The target was a bacterial DUF4351 domain-containing protein, possibly a single domain of it, with the sequence: MLMTVAERLEKRGEARGRVEGEAKGRNAILSRQLAKRFGQDIFDISLQERLRSATPEQLDHWAERILDAKTLEEVFEE

The starting binder was a nanobody (VHH) with the sequence: QVQLQESGGGLVQAGGSLRLSCAASGNSIADDIIGWYRQAPGKEREFVAAIDDDDSPSYADSVKGRFTISRDNAKNTVYLQMNSLKPEDTAVYYCASIVYGYWGQGTQVTVSS

Backbone model:
């Protein structure tokens, strides 16, 4: 079965949607953890943009660091 | 797609009250953390208040004791009751989904002396 150009572009869009969906899910979990740990008032514009632009790998890394971090800043240290 | 729509803004005298509403559509707010933010002319958008999924509120120091945030999951709406308003509360007020990162369009609040 041969794919058309339109079908190939559609599959690329579906793959990107899957990656974005995974980041959204990780973002939601991390945001809840941060709010519970450090308070809901930490979510200034800068933090929200940082979380929104992060890759799934960055979000996973920060989710592990939140277990040991003593401060919000320590979560985001490399 | 979640959409957030603010309403209830307007012109009010100092010492007065307003109630803002943040109506959500597309998804339930029951599992969300909804925040209110404001932006005064020439300033950055700043945190005002938030309410989590168990109705625990948080407030900026500048509004604590004067503003009350609440949620009505049946109406999929979050409210900000603003009492004892001051000219410094003049701003465009935005609601936002903290968990999912969506923003409303904003509603103007103007407090005159």
């Amino acid at each position: 079965m041969l794919m058309t150009v339109a079908e190939r572009l559609e599959k690329r869009g579906e793959a990107r949607g899957r990656v974005e969906g995974e980041a959204k899910g990780r973002n939601a979990i991390l945001s809840r953890q941060l709010a519970k740990r450090f308070g809901q008032d930490i979510f200034d514009i800068s933090l929200q943009e940082r979380l929104r632009s992060a890759t799934p790998e960055q979000l996973d890394h920060w989710a592990e660091r939140i277990l040991d971090a003593k401060t919000l800043e320590e979560v985001f240290e490399e | 797609q979640v959409q957030l729509q603010e309403s209830g803004g307007g012109l009010v005298q100092a010492g007065g009250s307003l109630r803002l509403s943040c109506a959500a559509s597309g998804n339930s707010i029951a599992d969300d953390i909804i925040g209110w933010y404001r932006q005064a002319p020439g300033k950055e958008r700043e945190f005002v208040a938030a309410i989590d999924d168990d109705d625990s509120p948080s407030y900026a120091d500048s509004v604590k004791g004067r503003f009350t945030i609440s949620r009505d999951n049946a109406k999929n709406t979050v409210y900000l009751q603003m009492n004892s308003l001051k000219p410094e509360d003049t701003a465009v007020y935005y609601c936002a989904s903290i968990v999912y990162g969506y923003w409303g369009q904003g509603t103007q609040v103007t407090v005159s002396s």

The site comprised the target's helical residues Asn27, Ala28, Ser31, Arg32, Ala35, Ile45, Gln48, Leu51 and Arg52, together with loop residues Gln40, Asp41 and Phe43. At the outset, the binder's CDR1 and CDR2 loops met target Arg32, Gln40 and nearby Lys36, while CDR3 lay against Ala28 and Phe43. The framework reached target Asp41, Phe43, Ile45 and Gln48. Residues are numbered sequentially along each chain, without an antibody scheme.

No experiment underlies these structures or binding outcomes; all are predictions. Each variant was made from, and compared with, the best design so far, called the incumbent.

With S56K/V99I in place, the binder was predicted to hold the target more tightly. In CDR3, Val99 had touched only target Ala28, whereas isoleucine, one carbon larger, also reached Ser31 and Arg32. Lys56 in CDR2 kept the backbone hydrogen bond to target Gln40, which gained contacts with binder Ala50 and Ser58. Fuller packing against the helix was a plausible cause, although the substitutions were not separated. This variant became the incumbent.

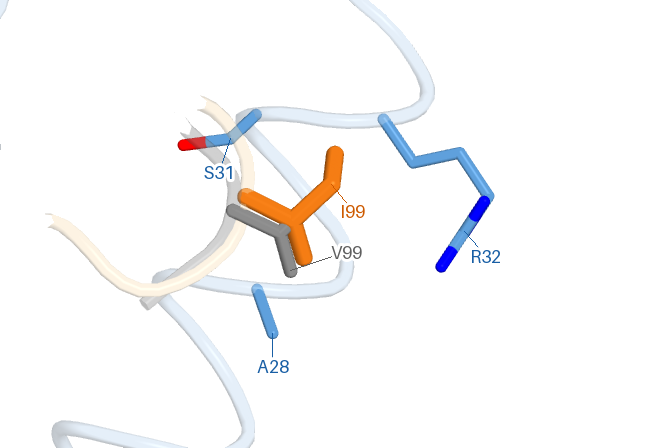
V99I beside target Ala28, Ser31 and Arg32, with the old side chain gray, the new one orange and target residues blue. Throughout, dashed lines are the polar contacts of just the one model drawn; the text counts only contacts that most of the models share.

The A50M/I99W variant was expected to bind far more weakly than the incumbent. Binder Ala50 had sat against target Gln40, and Ile99 against the helix. Both replacements added bulk where the proteins already met, so crowding was a reasonable inference, but no reliable bound structure emerged to confirm it.

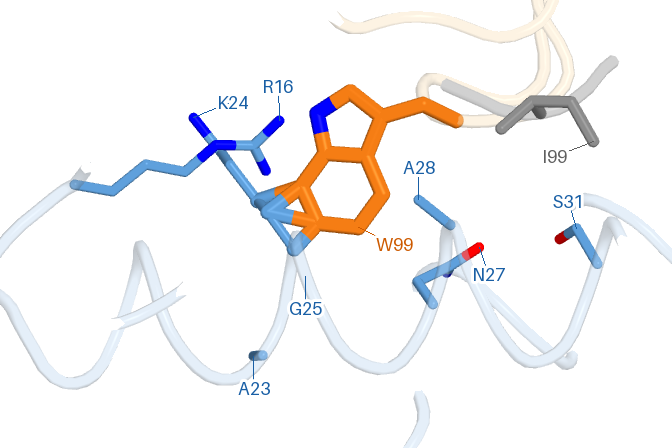
I99W with target Arg16, Ala23, Lys24, Gly25, Asn27, Ala28 and Ser31.

After I98M/Y102W, the computed affinity was far lower. In CDR3, Ile98 had rested on target Phe43, while Tyr102 had no lasting partner. A flexible methionine may have supported the aromatic ring less well than branched isoleucine, but the binder could not be placed with confidence, and the tryptophan might equally have been responsible.

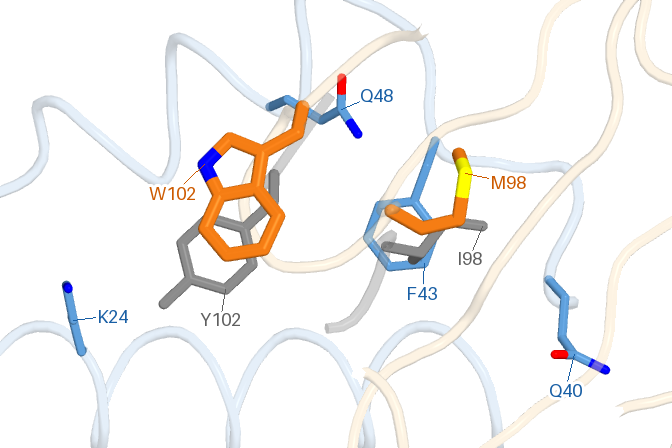
I98M/Y102W with target Lys24, Gln40, Phe43 and Gln48.

Under I33Q/I51Q/Y100P, modelled binding was much worse. Binder Ile33 had packed against target Gln40, Ile51 had grazed it, and Tyr100 had covered target Ala28. The variant made two hydrophobic positions polar and constrained the CDR3 backbone with proline. Any of these could have disturbed the loops, and the new contacts remained uncertain.

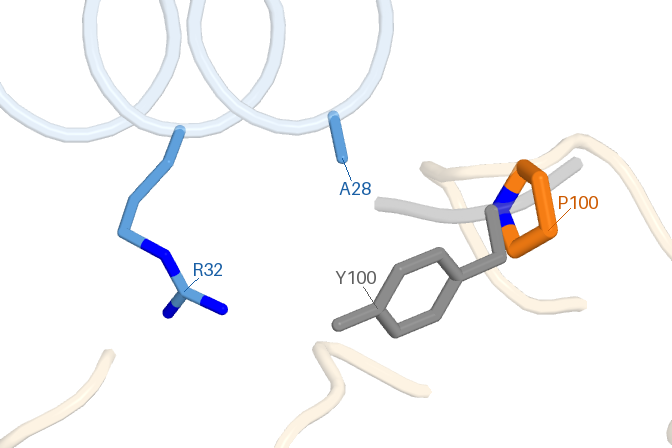
Y100P, laid onto the earlier design's pose, with target Ala28 and Arg32.

Once I98N/I99T was introduced, the binder was predicted to bind far more loosely. The adjacent isoleucines had presented a nonpolar surface to target Phe43 and the helix around Ala28. Asparagine and threonine cost more to withdraw from water, which may explain why no convincing complex was obtained.

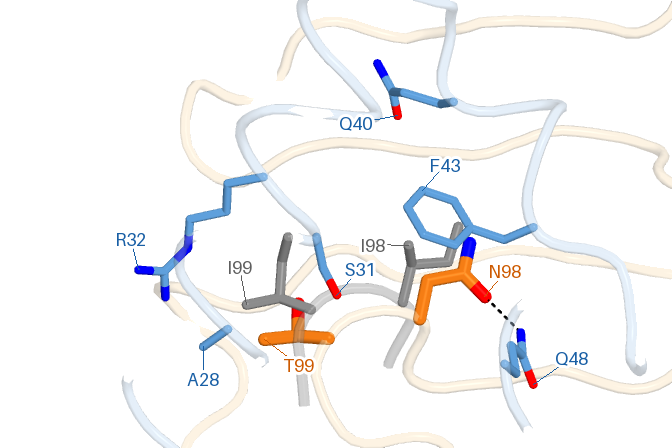
I98N/I99T with target Ala28, Ser31, Arg32, Gln40, Phe43 and Gln48.

The D31M/P57F/Y100V variant was expected to show weaker binding than the incumbent. Met31 in CDR1 preserved the backbone hydrogen bond to target Arg32, and Phe57, like the proline before it, only brushed target Gln40. The shorter Val100 lost the tyrosine's contact with target Ala28, and binder Ser58 stopped packing against Gln40. These losses probably outweighed new packing between binder Asp52 and that glutamine.

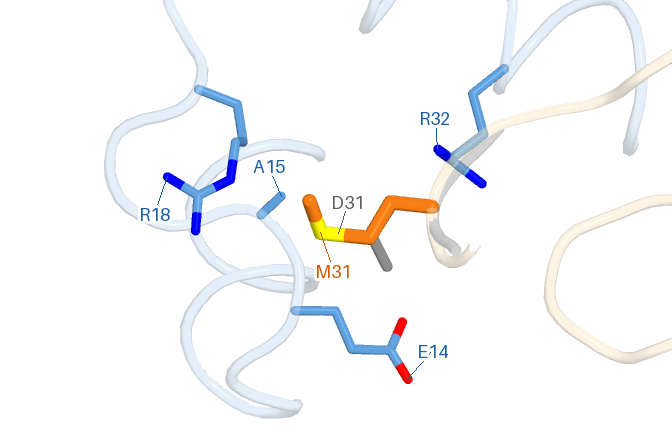
D31M, with the old binder laid onto the new pose, near target Glu14, Ala15, Arg18 and Arg32.

After D31I/D55G/G101Q, the predicted affinity was higher. Gly101 in CDR3 had made no steady contact, but glutamine extended an amide that hydrogen-bonded to target Asn27 and Ser31. Binder Ile31 retained the backbone bond to target Arg32, and position 55 remained without a partner. The new polar contacts offered the likeliest explanation, and all three substitutions were carried forward.

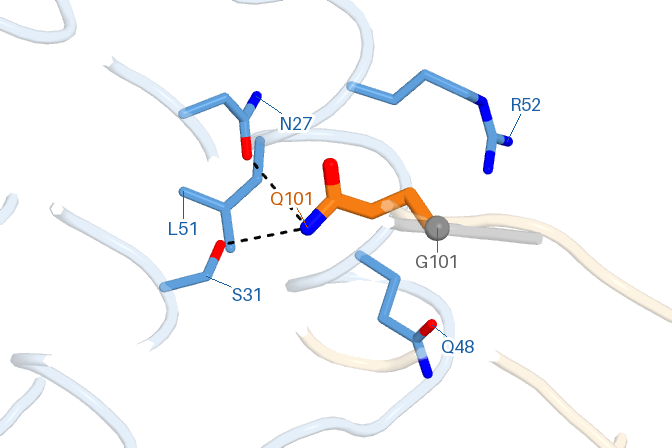
G101Q with target Asn27, Ser31, Gln48, Leu51 and Arg52.

Under A30S/I31D/D54E, computed binding was essentially unaffected. Binder position 30 had no regular contact in either form, Asp31 kept the backbone bond to target Arg32, and Glu54 made little more of target Lys36 than aspartate had. Binder Asp53 lost its salt bridge to Lys36 without evident net cost. The incumbent was retained.

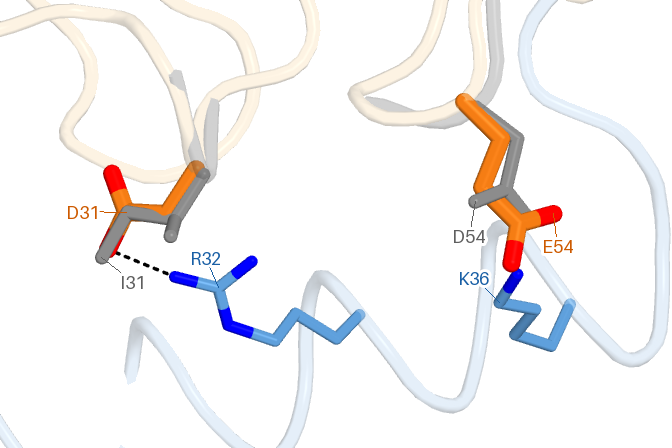
I31D/D54E with target Arg32 and Lys36.

With I51L/K56T/P57S in CDR2, the binder was modelled as binding more loosely. Thr56 maintained the backbone bond to target Gln40, and positions 51 and 57 stayed marginal. The contact changes lay elsewhere: binder Asp52 gained a backbone bond to Gln40, while Ser58 lost its packing there and Asp53 its salt bridge to target Lys36. A small rearrangement of the loop may have been responsible.

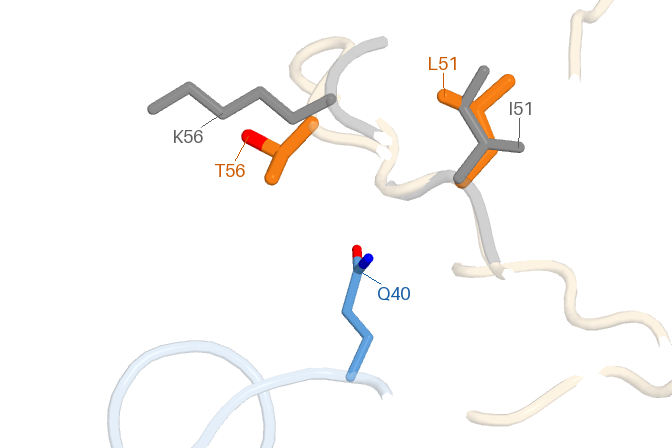
I51L/K56T around target Gln40.

The I31D/D52N/S97G variant was expected to show stronger binding than the incumbent. Binder Asp52 had formed a salt bridge with target Lys36; neutral Asn52 instead packed against target Gln40 and hydrogen-bonded to it. Amides pair well because each can both donate and accept a hydrogen bond. Binder Asp31 added a salt bridge to target Arg32, and although Gly97 made no steady contact, Gln101 now lay against target Arg52. These gains apparently outweighed the packing lost by binder Ala50 and Trp103 and the broken bridge from Asp53 to target Lys36. The variant became the incumbent.

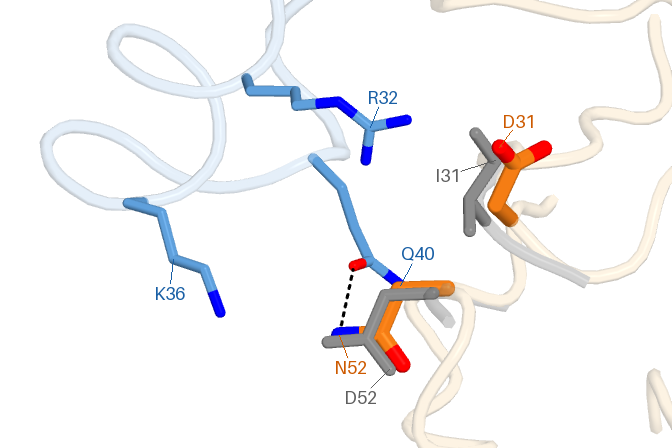
I31D/D52N with target Arg32, Lys36 and Gln40.

After N52F/Y100D, the predicted affinity fell sharply. Binder Phe52 abandoned target Gln40 for Ala35 and Phe43. Asp100 merely skimmed target Lys24, giving up the tyrosine's packing on Ala28 and its hydrogen bond to Arg32. The whole binder shifted, and its Ile33, Tyr37 and Arg45 lost contacts with target Gln40, Gln48 and Ile45, respectively. The new hydrophobic contact seemed poor compensation for so wide a disruption.

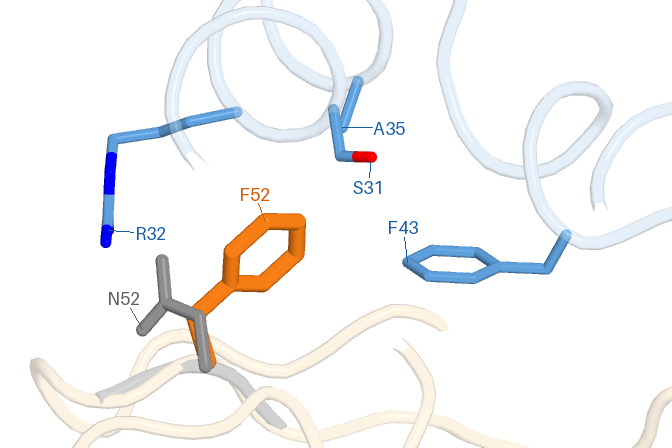
N52F, with the old binder laid onto the new pose, near target Ser31, Arg32, Ala35 and Phe43.

Under D31E/I98M/I99T, modelled binding was far worse. Binder Glu31 kept its charge but lost the salt bridge to target Arg32, suggesting that length mattered too. Met98 still touched target Phe43, whereas Thr99 reached only Ala28. Hydrogen bonds from binder Tyr37, Ala50 and Tyr100 also disappeared, and new contacts elsewhere, including a bridge from Asp53 to target Arg32, evidently did not make up the difference.

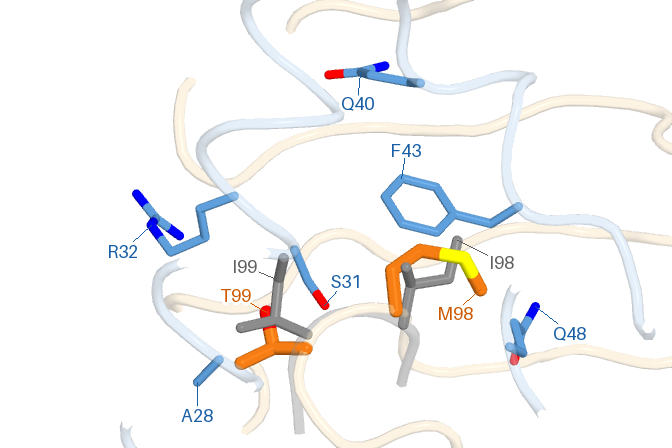
I98M/I99T with target Ala28, Ser31, Arg32, Gln40, Phe43 and Gln48.

Once N52D/I99V had restored two starting residues, the binder was predicted to bind much more loosely. Asp52 still packed against target Gln40 but no longer hydrogen-bonded to it, consistent with a carboxylate's lack of a donor. Val99 kept target Ala28 and Arg32 but lost Ser31. Two seemingly conservative substitutions were thus costly together, even though binder Asp53 gained a salt bridge to Arg32.

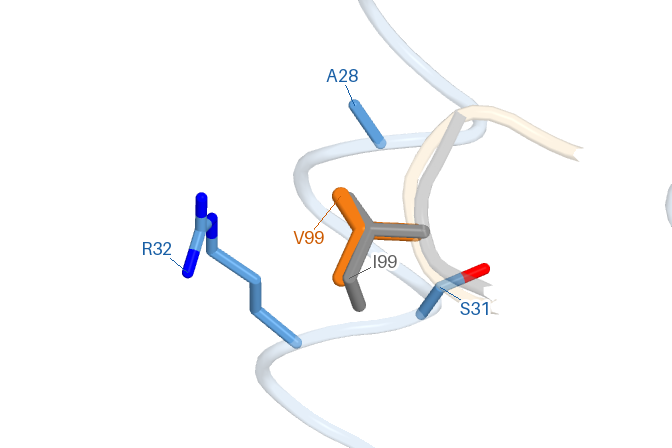
I99V with target Ala28, Ser31 and Arg32.

The S28T/I33L/I99A variant was expected to bind more weakly than the incumbent. Binder Ala99 reached only target Ala28, and Thr28, like serine, had no stable partner. Leu33 added packing on target Phe43, but binder Ala50 and Ser58 each lost a contact with Gln40. The penalty was milder than in the preceding valine variant, so size at position 99 could not alone account for both results.

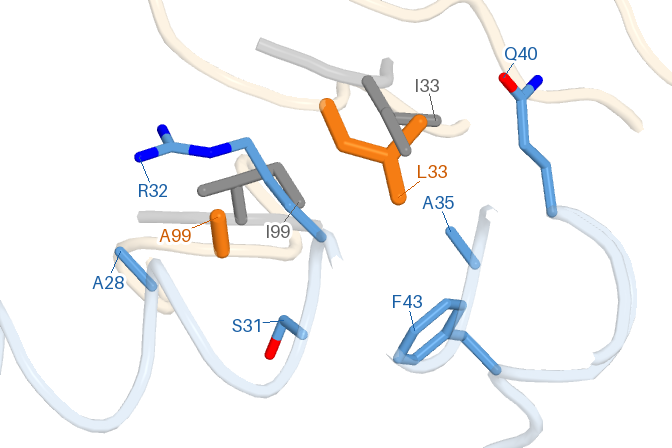
I33L/I99A with target Ala28, Ser31, Arg32, Ala35, Gln40 and Phe43.

After I51Y/N52V/Y100W, the computed affinity was far lower. Valine removed the amide that had engaged target Gln40, tryptophan replaced the tyrosine that had met Ala28 and Arg32, and binder position 51 acquired a large ring. Lost hydrogen bonds and excess bulk were both possible causes, but there was no dependable bound model to distinguish them.

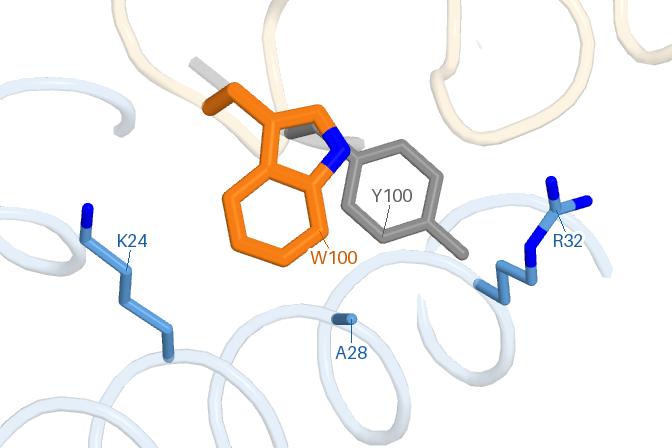
Y100W with target Lys24, Ala28 and Arg32.

Under A30S/N52D/Q101G, predicted binding was much worse. Binder Asp52 only grazed target Lys36 and Gln40, while Gly101 surrendered the hydrogen bond to target Asn27 and the packing on Arg52. Position 30 again had no steady contact, so removal of the amides was the probable cause. A new salt bridge from binder Asp53 to target Arg32 once more brought no rescue.

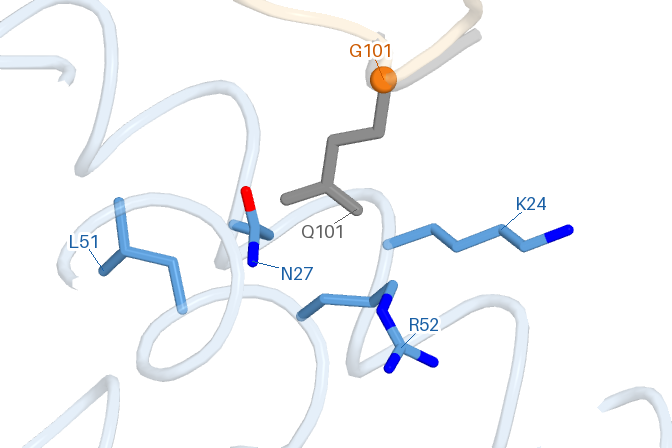
Q101G with target Lys24, Asn27, Leu51 and Arg52.

With I98A/I99V/Y100A in place, the binder was modelled as holding the target far more loosely. These consecutive CDR3 side chains had covered target Phe43, Ala28, Ser31 and Arg32. Shortening them together presumably left too little surface for packing, although the resulting complex was too uncertain to inspect.

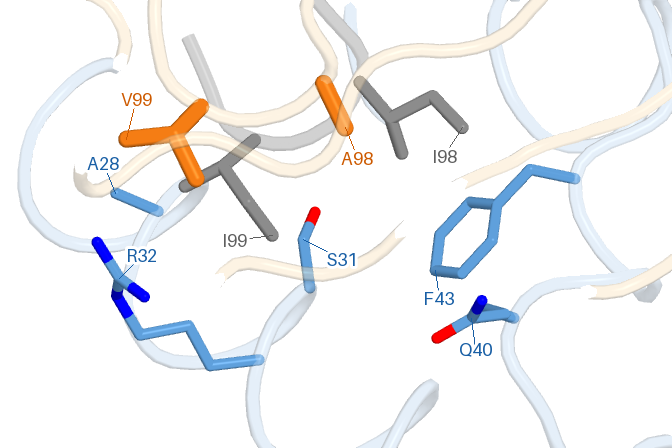
I98A/I99V, laid onto the earlier design's pose, with target Ala28, Ser31, Arg32, Gln40 and Phe43.

The D31G/S58R/I99F variant was expected to show far weaker binding than the incumbent. Glycine removed the carboxylate paired with target Arg32, long arginine replaced the small serine bonded to Gln40, and phenylalanine put a rigid ring where isoleucine had fitted the helix. No trustworthy binding orientation was found, so crowding remained only a suggestion.

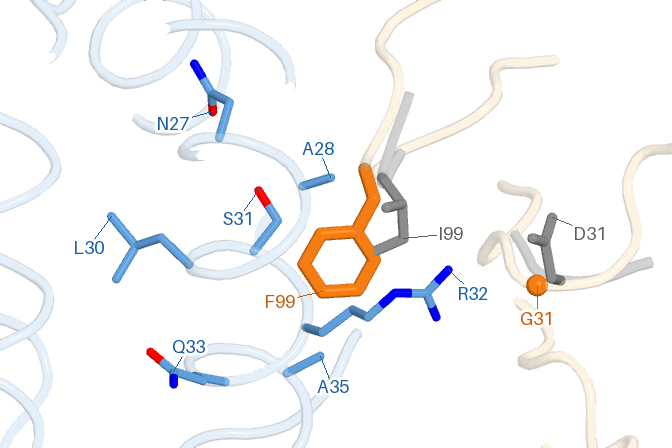
D31G/I99F, laid onto the earlier design's pose, with target residues including Ala28, Ser31, Arg32 and Ala35.

After D31T/N52S/P57L, the predicted affinity was lower. Binder Thr31 kept the backbone bond to target Arg32 but had no charge for the salt bridge. Ser52, shorter than asparagine, scarcely reached target Gln40, and position 57 remained peripheral. Binder Asp54 gained a bridge to target Lys36 and Lys56 packed against Gln40, apparently without offsetting the losses.

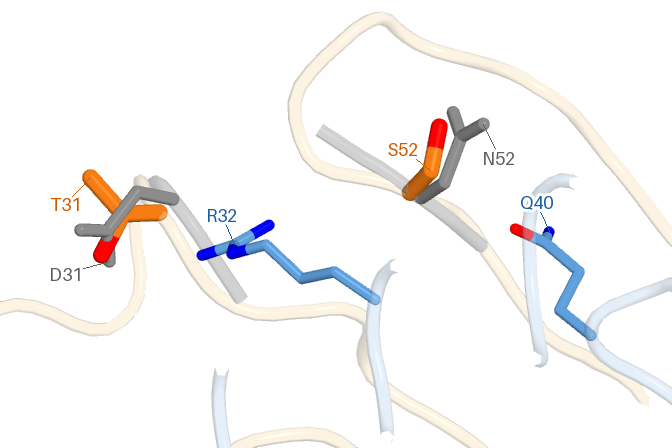
D31T/N52S with target Arg32 and Gln40.

The best design was therefore the incumbent established by I31D/D52N/S97G. Position 31 having returned to aspartate, it differed from the start by D52N/D55G/S56K/S97G/V99I/G101Q. It was predicted to bind far better than the starting nanobody, with moderate confidence in the modelled interface.

Its sequence was: QVQLQESGGGLVQAGGSLRLSCAASGNSIADDIIGWYRQAPGKEREFVAAINDDGKPSYADSVKGRFTISRDNAKNTVYLQMNSLKPEDTAVYYCAGIIYQYWGQGTQVTVSS

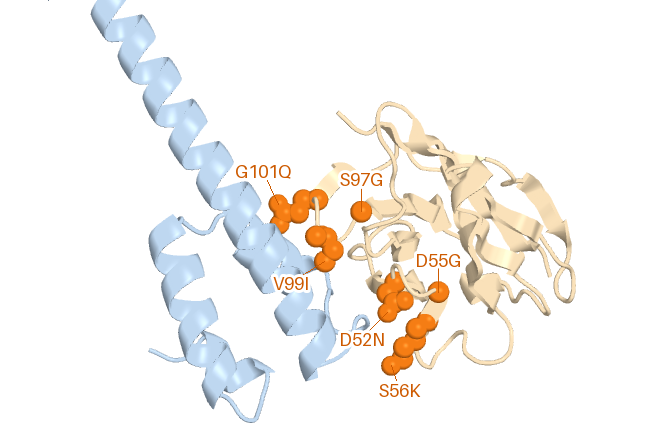
The final complex, with the target pale blue, the binder pale orange and side chains that differ from the start shown as orange spheres.

Because substitutions always came in groups, preferences at single positions were inferences. In CDR3, the predictions favored branched hydrophobic side chains of intermediate size: Ile98 against target Phe43, and Ile99 across Ala28, Ser31 and Arg32. Next to these they favored residues able both to pack and to hydrogen-bond, with Tyr100 at target Ala28 and Arg32, and Gln101 at Asn27 and Arg52. Around target Gln40, they favored a neutral amide at binder position 52, supported by nonpolar Ile33, small Ala50 and Ser58, and a backbone bond at position 56. Binder position 31 was more tolerant, though aspartate could add a salt bridge to target Arg32. Framework Tyr37, Arg45, Phe47 and Trp103 completed the interface but were never varied.

The predictions disfavored variants that shrank, enlarged or added polarity to the isoleucine pair, replaced Tyr100, or removed the amides at binder positions 52 and 101. Extra salt bridges from CDR2 did not rescue designs that had lost this close packing and hydrogen bonding.